User: The target is a DUF3299 domain-containing protein from Alphaproteobacteria.

Target sequence: MKHMVAAALLLGPMLALPANAQLIGGGPKQSLKDVWKPAATPTGGTPWRLLESTTETQRVAAGVIYSKPVFPVAVKALAGKEIRVAGWMMPLDKAARQKRFVLLAYPPGCPFHFHAMPNQFIEVLAPAGVPLNERDPLVIAGTLQLTGQDESGIFYRLVNARKV

Starting minibinder: MEKTLAEARAESYRRAFRRLLEEWREAKARGLSLEEFVERMRKTRPATEAWIYGEELFYRAVDEEDPEEYADELLRMMIR

A model of the two together, with the target as the first chain:
Amino acid sequence: MKHMVAAALLLGPMLALPANAQLIGGGPKQSLKDVWKPAATPTGGTPWRLLESTTETQRVAAGVIYSKPVFPVAVKALAGKEIRVAGWMMPLDKAARQKRFVLLAYPPGCPFHFHAMPNQFIEVLAPAGVPLNERDPLVIAGTLQLTGQDESGIFYRLVNARKV
Amino acid sequence: MEKTLAEARAESYRRAFRRLLEEWREAKARGLSLEEFVERMRKTRPATEAWIYGEELFYRAVDEEDPEEYADELLRMMIR
Repeated sequence: MKHMVAAALLLGPMLALPANAQLIGGGPKQSLKDVWKPAATPTGGTPWRLLESTTETQRVAAGVIYSKPVFPVAVKALAGKEIRVAGWMMPLDKAARQKRFVLLAYPPGCPFHFHAMPNQFIEVLAPAGVPLNERDPLVIAGTLQLTGQDESGIFYRLVNARKV
Repeated sequence: MEKTLAEARAESYRRAFRRLLEEWREAKARGLSLEEFVERMRKTRPATEAWIYGEELFYRAVDEEDPEEYADELLRMMIR
């Protein structure tokens, strides 16, 4: 039965972990705002607190919301530099080594942060690939690009990236 | 209450997912494996937030008996 019942349920384990097995119920449980924390800053790395300080402006056209980042000076200063950021992998395919994935600021599976906002994720391009791992936090190093002036909804990209 | 930004984004993710699923169904009908489809899609995929999350939904739903309903359920949970 593929009905959503099977999905609702028995596939609850799949849903329990929204970014993968981990998004609903598999990741760390946190209250709405008091205990939920982003990934810890690696030594010499860039904190999510800084990346999350980027805000956005919005416009609406034909019922579609378009957003642009407003990068603080401290974030702009990182553009084009090698940085390290910790987070959780959101895979975009089933490959054993992920060459393109999303690094999330917050543990997957939190029901209150089921979906990351653009300032809470980084698109990662890792030419050699990073082993698929949806469970444990990862430290990713790469060159930071600031993006989203074209209203793509992607604020951060790490290129030439690899797992540390 | 008005539609939130999260609800508007979930709708854009649904559109991206449905486009991906339709493209996959066409590719499958032409005899491509899922792996071949993903490789071709990777070369042409839009570089947008909506497409990223549409890809994630596709990754999760493609092997389900009713992928559209499965993705709809995931999207409903994203809003709650």

Every structure and effect on binding discussed here comes from computation, not experiment. What does E56F do to the binder?

Reply: Predicted affinity increases greatly. Glutamate 56, on the binder's third helix, lies against target M90; phenylalanine keeps that contact and also reaches target F114. The pose shifts and binder E49 loses its hydrogen bond to target H115, but an aromatic ring probably suits this nonpolar patch much better than a charge. This candidate becomes the reference.

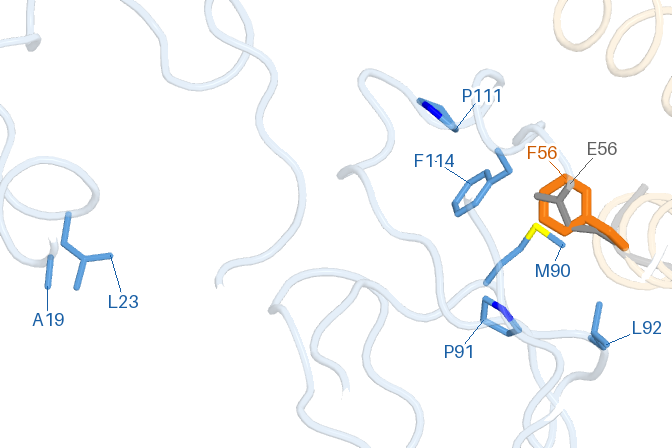
E56F near target M90 and F114, with the old side chain gray, the new one orange and target residues blue. Throughout, dashed lines are the polar contacts of just the one model drawn; the text counts only contacts that most of the models share.

User: What about L5A+E55S?

Reply: The modelled interface deteriorates sharply, so the reference stays. Binder position 5 only grazes the target either way. Serine 55 touches target L92 but gives up the glutamate's salt bridge to target R100, which is the likelier cost.

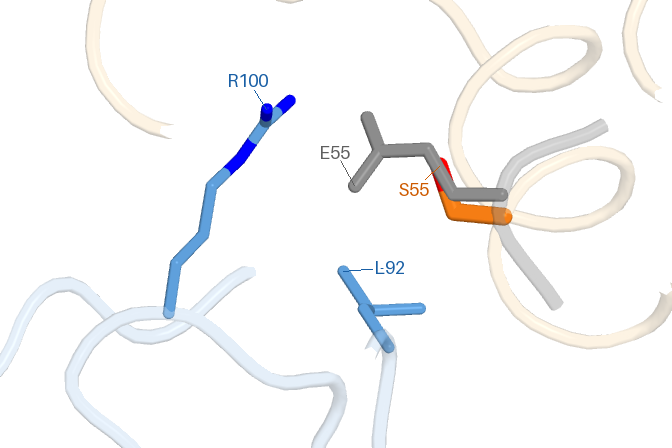
E55S beside target L92 and R100.

User: How does Y59H+M78L fare?

Reply: The prediction is essentially unchanged, and neither mutation is kept. Binder Y59 lies along the target's P91–K94 loop; histidine covers less of it but makes a backbone hydrogen bond with K94. Leucine 78 retains methionine's contact with target H115 and adds F114.

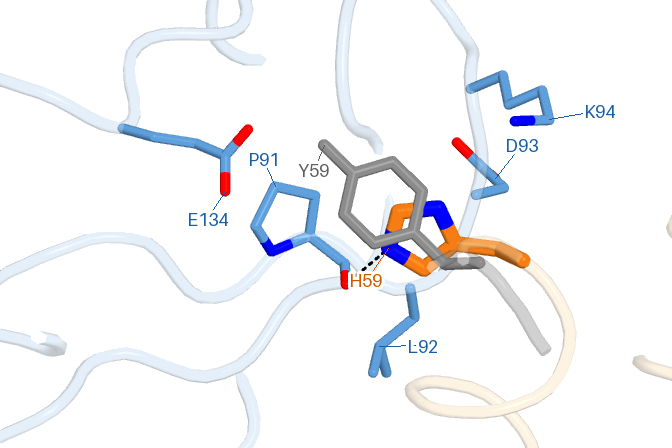
Y59H with the target's P91–K94 loop and E134.

User: And R9M+E49M+F56L+M78L?

Reply: This candidate is far less likely to bind, by the model, and is dropped. In the reference, binder R9 and M78 meet target H115, E49 meets target F121, and F56 meets target M90 and F114. The variant cannot be placed reliably, so its contacts cannot tell us which mutation is responsible.

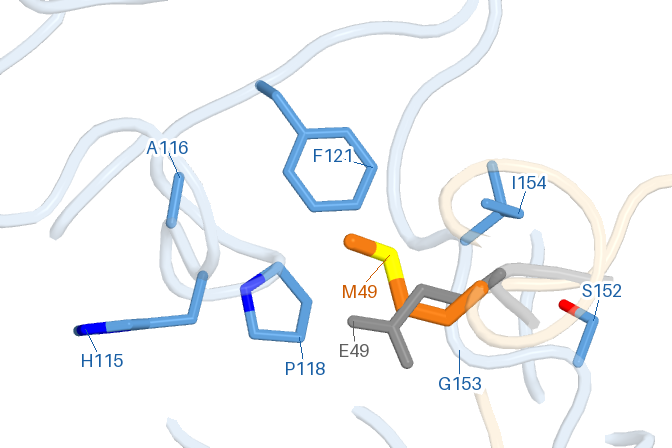
E49M with target H115, F121, S152 and G153.

User: What happens with T48S+Y53F+F56E+M77E?

Reply: It comes out behind in the prediction, leaving the reference in place. Without its hydroxyl, binder residue 53 loses the hydrogen bond to the backbone of target A116, and both it and binder Y13 leave target H115 as the pose shifts. E56 puts a charge back beside target M90 and F114, while E77 loses methionine's contact with target F112. Any of these could contribute.

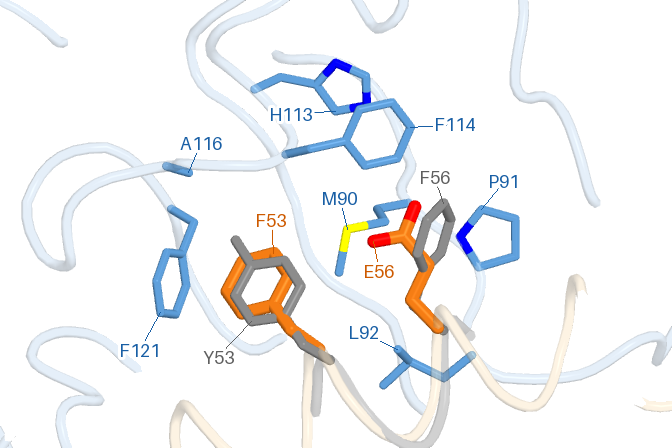
Y53F+F56E near target M90, F114, A116 and F121.

User: What does Y53M+R60F do?

Reply: It is predicted to weaken binding severely and is discarded. Methionine 53 touches target F114 in place of tyrosine's contacts with M90, H115 and A116. Phenylalanine 60 trades a salt bridge to target E134 for contact with P111. Binder Y13 also loses its hydrogen bond, suggesting that the new nonpolar contacts cannot replace these polar ones.

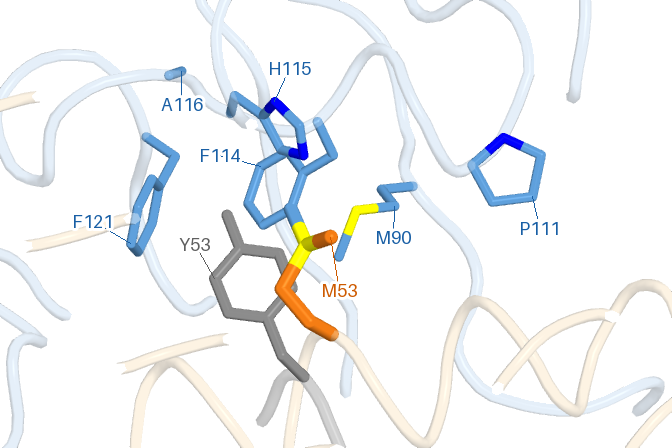
Y53M among target M90, F114, H115 and A116.

User: How about A47S+F56H?

Reply: The modelled interface improves, making this the reference. Alanine 47, in a binder loop, hardly reaches the target, whereas serine hydrogen-bonds to target E123. Histidine 56 gives up target F114 but keeps M90 and bonds to the P91 backbone. In the shifted pose, binder E49 regains its bond to target H115. Either mutation, or both, could account for the gain.

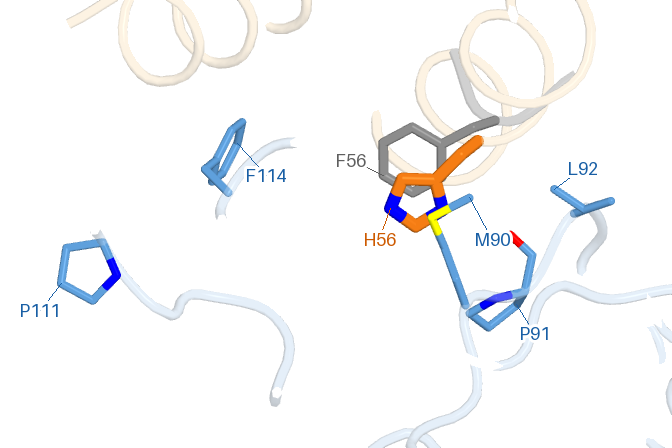
F56H beside target M90, P91 and F114.

User: What comes of L5I+Y13T+H56Y+M78I?

Reply: Predicted affinity decreases steeply, and the reference holds. Threonine 13 still hydrogen-bonds to target H115 but lacks the ring that rested against it, and isoleucine 78 also loses contact there. Tyrosine 56 exchanges the bond to target P91 for contact with F114. Looser packing around H115 is one plausible cause.

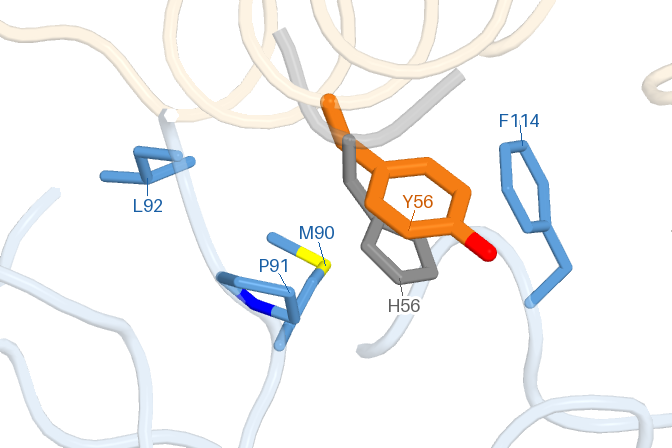
H56Y with target M90, P91, L92 and F114.

User: And V38N+S47Q+T48H+L74F?

Reply: It comes out about level in the prediction and is not carried forward. Glutamine 47 bonds to target R157 instead of E123, and histidine 48 adds contact with target V64 and a bond to the I65 backbone. Meanwhile binder E49 loses target H115 and F121, so gains and losses may cancel. Contacts at positions 38 and 74 change little.

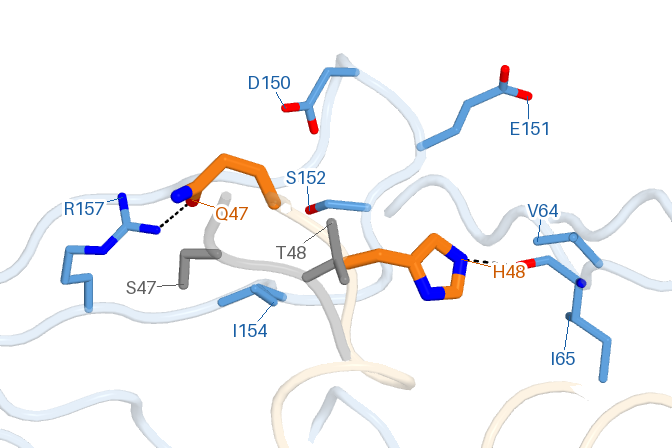
T48H+S47Q near target V64, I65, S152 and R157.

User: What is the effect of R15Y+T48H+E49Y+Y53A?

Reply: The model makes this candidate less likely to bind, so it is set aside. Tyrosine 49 keeps target F121, S152 and G153 but lacks glutamate's bond to H115. Alanine 53 touches only target F114, losing M90, H115 and A116. Binder Y13 leaves H115 too, so uncovering that histidine may outweigh new contacts such as binder Y15 with target A16.

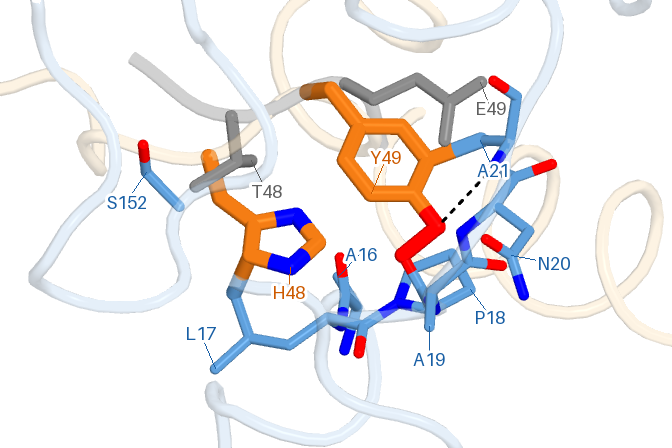
E49Y+T48H with target A16–A21 and S152, the old binder laid onto the new pose.

User: How does S47R+Y59V do?

Reply: It falls far behind in the prediction and is not kept. The mutations remove serine's bond to target E123 and a tyrosine that lines the target's P91–K94 loop and bonds to E134. Valine is probably too short for that role, but with no dependable placement of the variant, the cause stays uncertain.

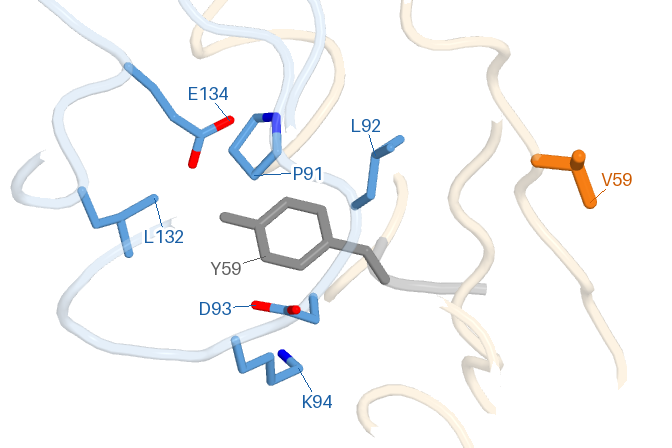
Y59V near target P91–K94 and E134, the variant laid onto the earlier design's pose.

User: What about Y53L+Y59M?

Reply: The modelled interface deteriorates greatly, so both tyrosines stay. Leucine 53 holds target M90 but loses H115 and the A116 backbone bond. Methionine 59 touches target D93 and K94 without tyrosine's hydrogen bonds. Binder Y13 and E49 also lose their bonds to target H115. Hydrophobic bulk alone seems insufficient at one or both positions.

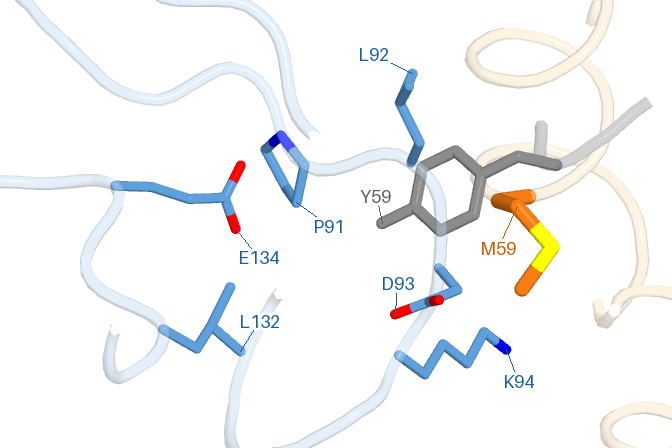
Y59M alongside target P91–K94 and E134.

User: What does L5N+A8L+E49R+H56F give?

Reply: Predicted affinity increases, and this becomes the reference. Arginine 49 preserves glutamate's contacts, including target H115, while its longer side chain reaches P118 and the A116 backbone. Leucine 8 adds target G63, asparagine 5 stays against target I65, and phenylalanine 56 recovers target F114 at the expense of the P91 bond. The broader coverage may explain the gain, though no mutation is isolated.

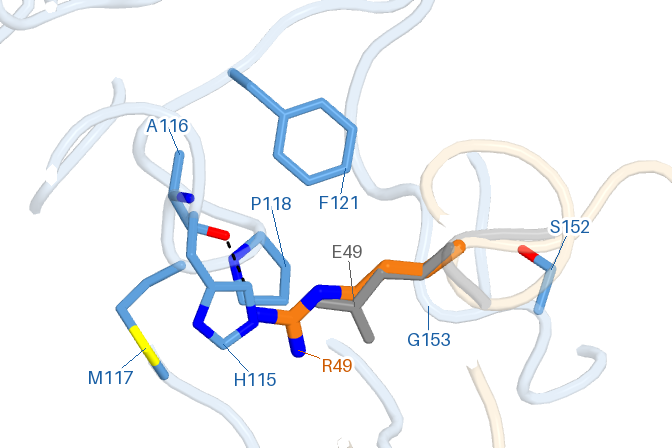
E49R among target H115, A116, P118 and F121.

User: And R49M+F56E?

Reply: This pair is predicted to weaken binding drastically, so the reference stands. Arginine's whole network disappears, leaving methionine 49 just brushing target M90. Glutamate 56 makes no lasting contact where phenylalanine met target M90 and F114. As the pose shifts, binder Y13 and Y53 lose interactions with target H115, suggesting that the mutated positions help seat the binder.

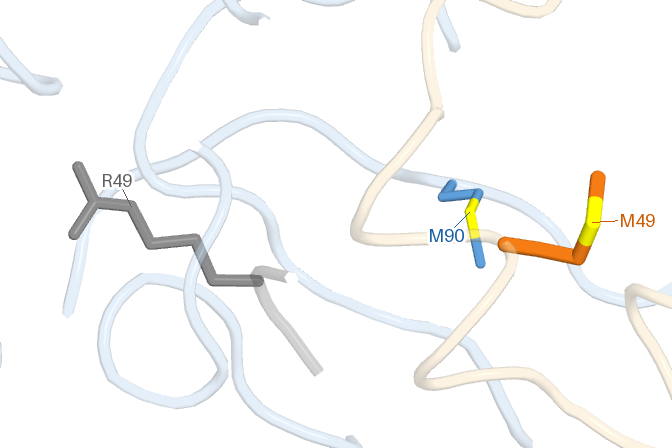
R49M with target M90, the old binder laid onto the new pose.

User: How does L34Y+R45Y turn out?

Reply: It comes out ahead in the prediction and is kept. Leucine 34, on the second helix, only skims target K94; tyrosine rests against D93 and K94 and bonds to the K94 backbone. Tyrosine 45 has no stable target contact, so it sacrifices arginine's salt bridge to target E123 but removes a positive charge near target R100. Both the added contact and reduced repulsion may help.

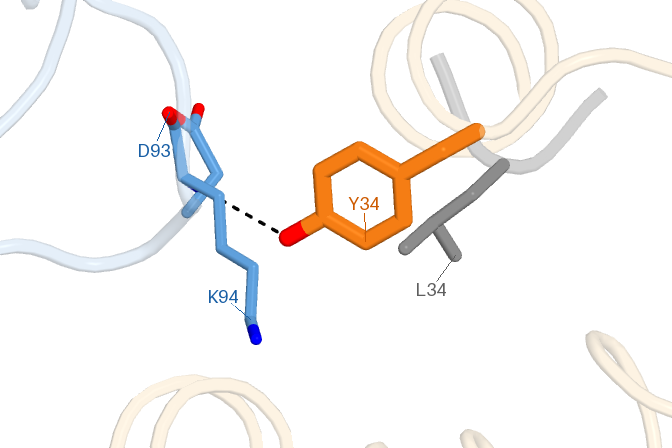
L34Y beside target D93 and K94.

User: Which design is best overall, and what does this target want from a binder?

Reply: That last candidate is best, with predicted binding far stronger than at the start. It carries L5N+A8L+L34Y+R45Y+A47S+E49R+E56F.

Final sequence: MEKTNAELRAESYRRAFRRLLEEWREAKARGLSYEEFVERMRKTYPSTRAWIYGEFLFYRAVDEEDPEEYADELLRMMIR

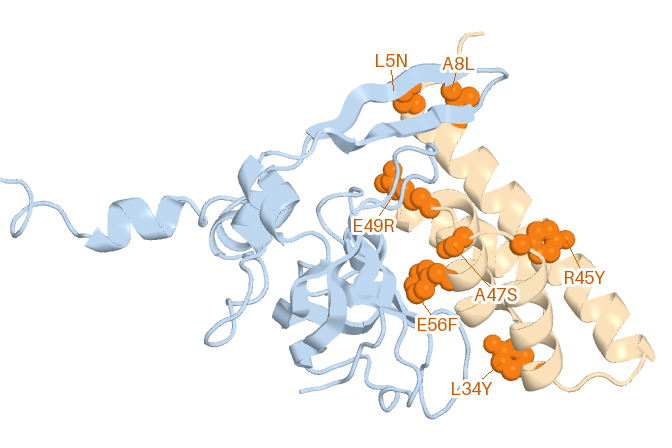
The final complex, with the target pale blue, the binder pale orange and side chains that differ from the start as orange spheres.

The predictions favor an interface built around the binder's third helix. Position 56 suits a ring against target M90: phenylalanine has the only isolated evidence, though histidine also appears in an improved candidate. Around target H115, they favor tyrosines at 13 and 53 and a long hydrogen-bonding side chain at 49, with arginine reaching the A116 backbone as Y53 does.

Along the target's P91–K94 loop, they favor polar aromatics: tyrosine or perhaps histidine at 59, and probably tyrosine at 34. Binder S47, E55 and R60 supply polar partners for target E123, R100 and E134, respectively.

The predictions argue against glutamate at 56, methionine at 49, replacing Y53, aliphatic residues at 59, and giving up the salt bridges of E55 or R60. Most of these lessons come from combined mutations, so they remain inferences about each position.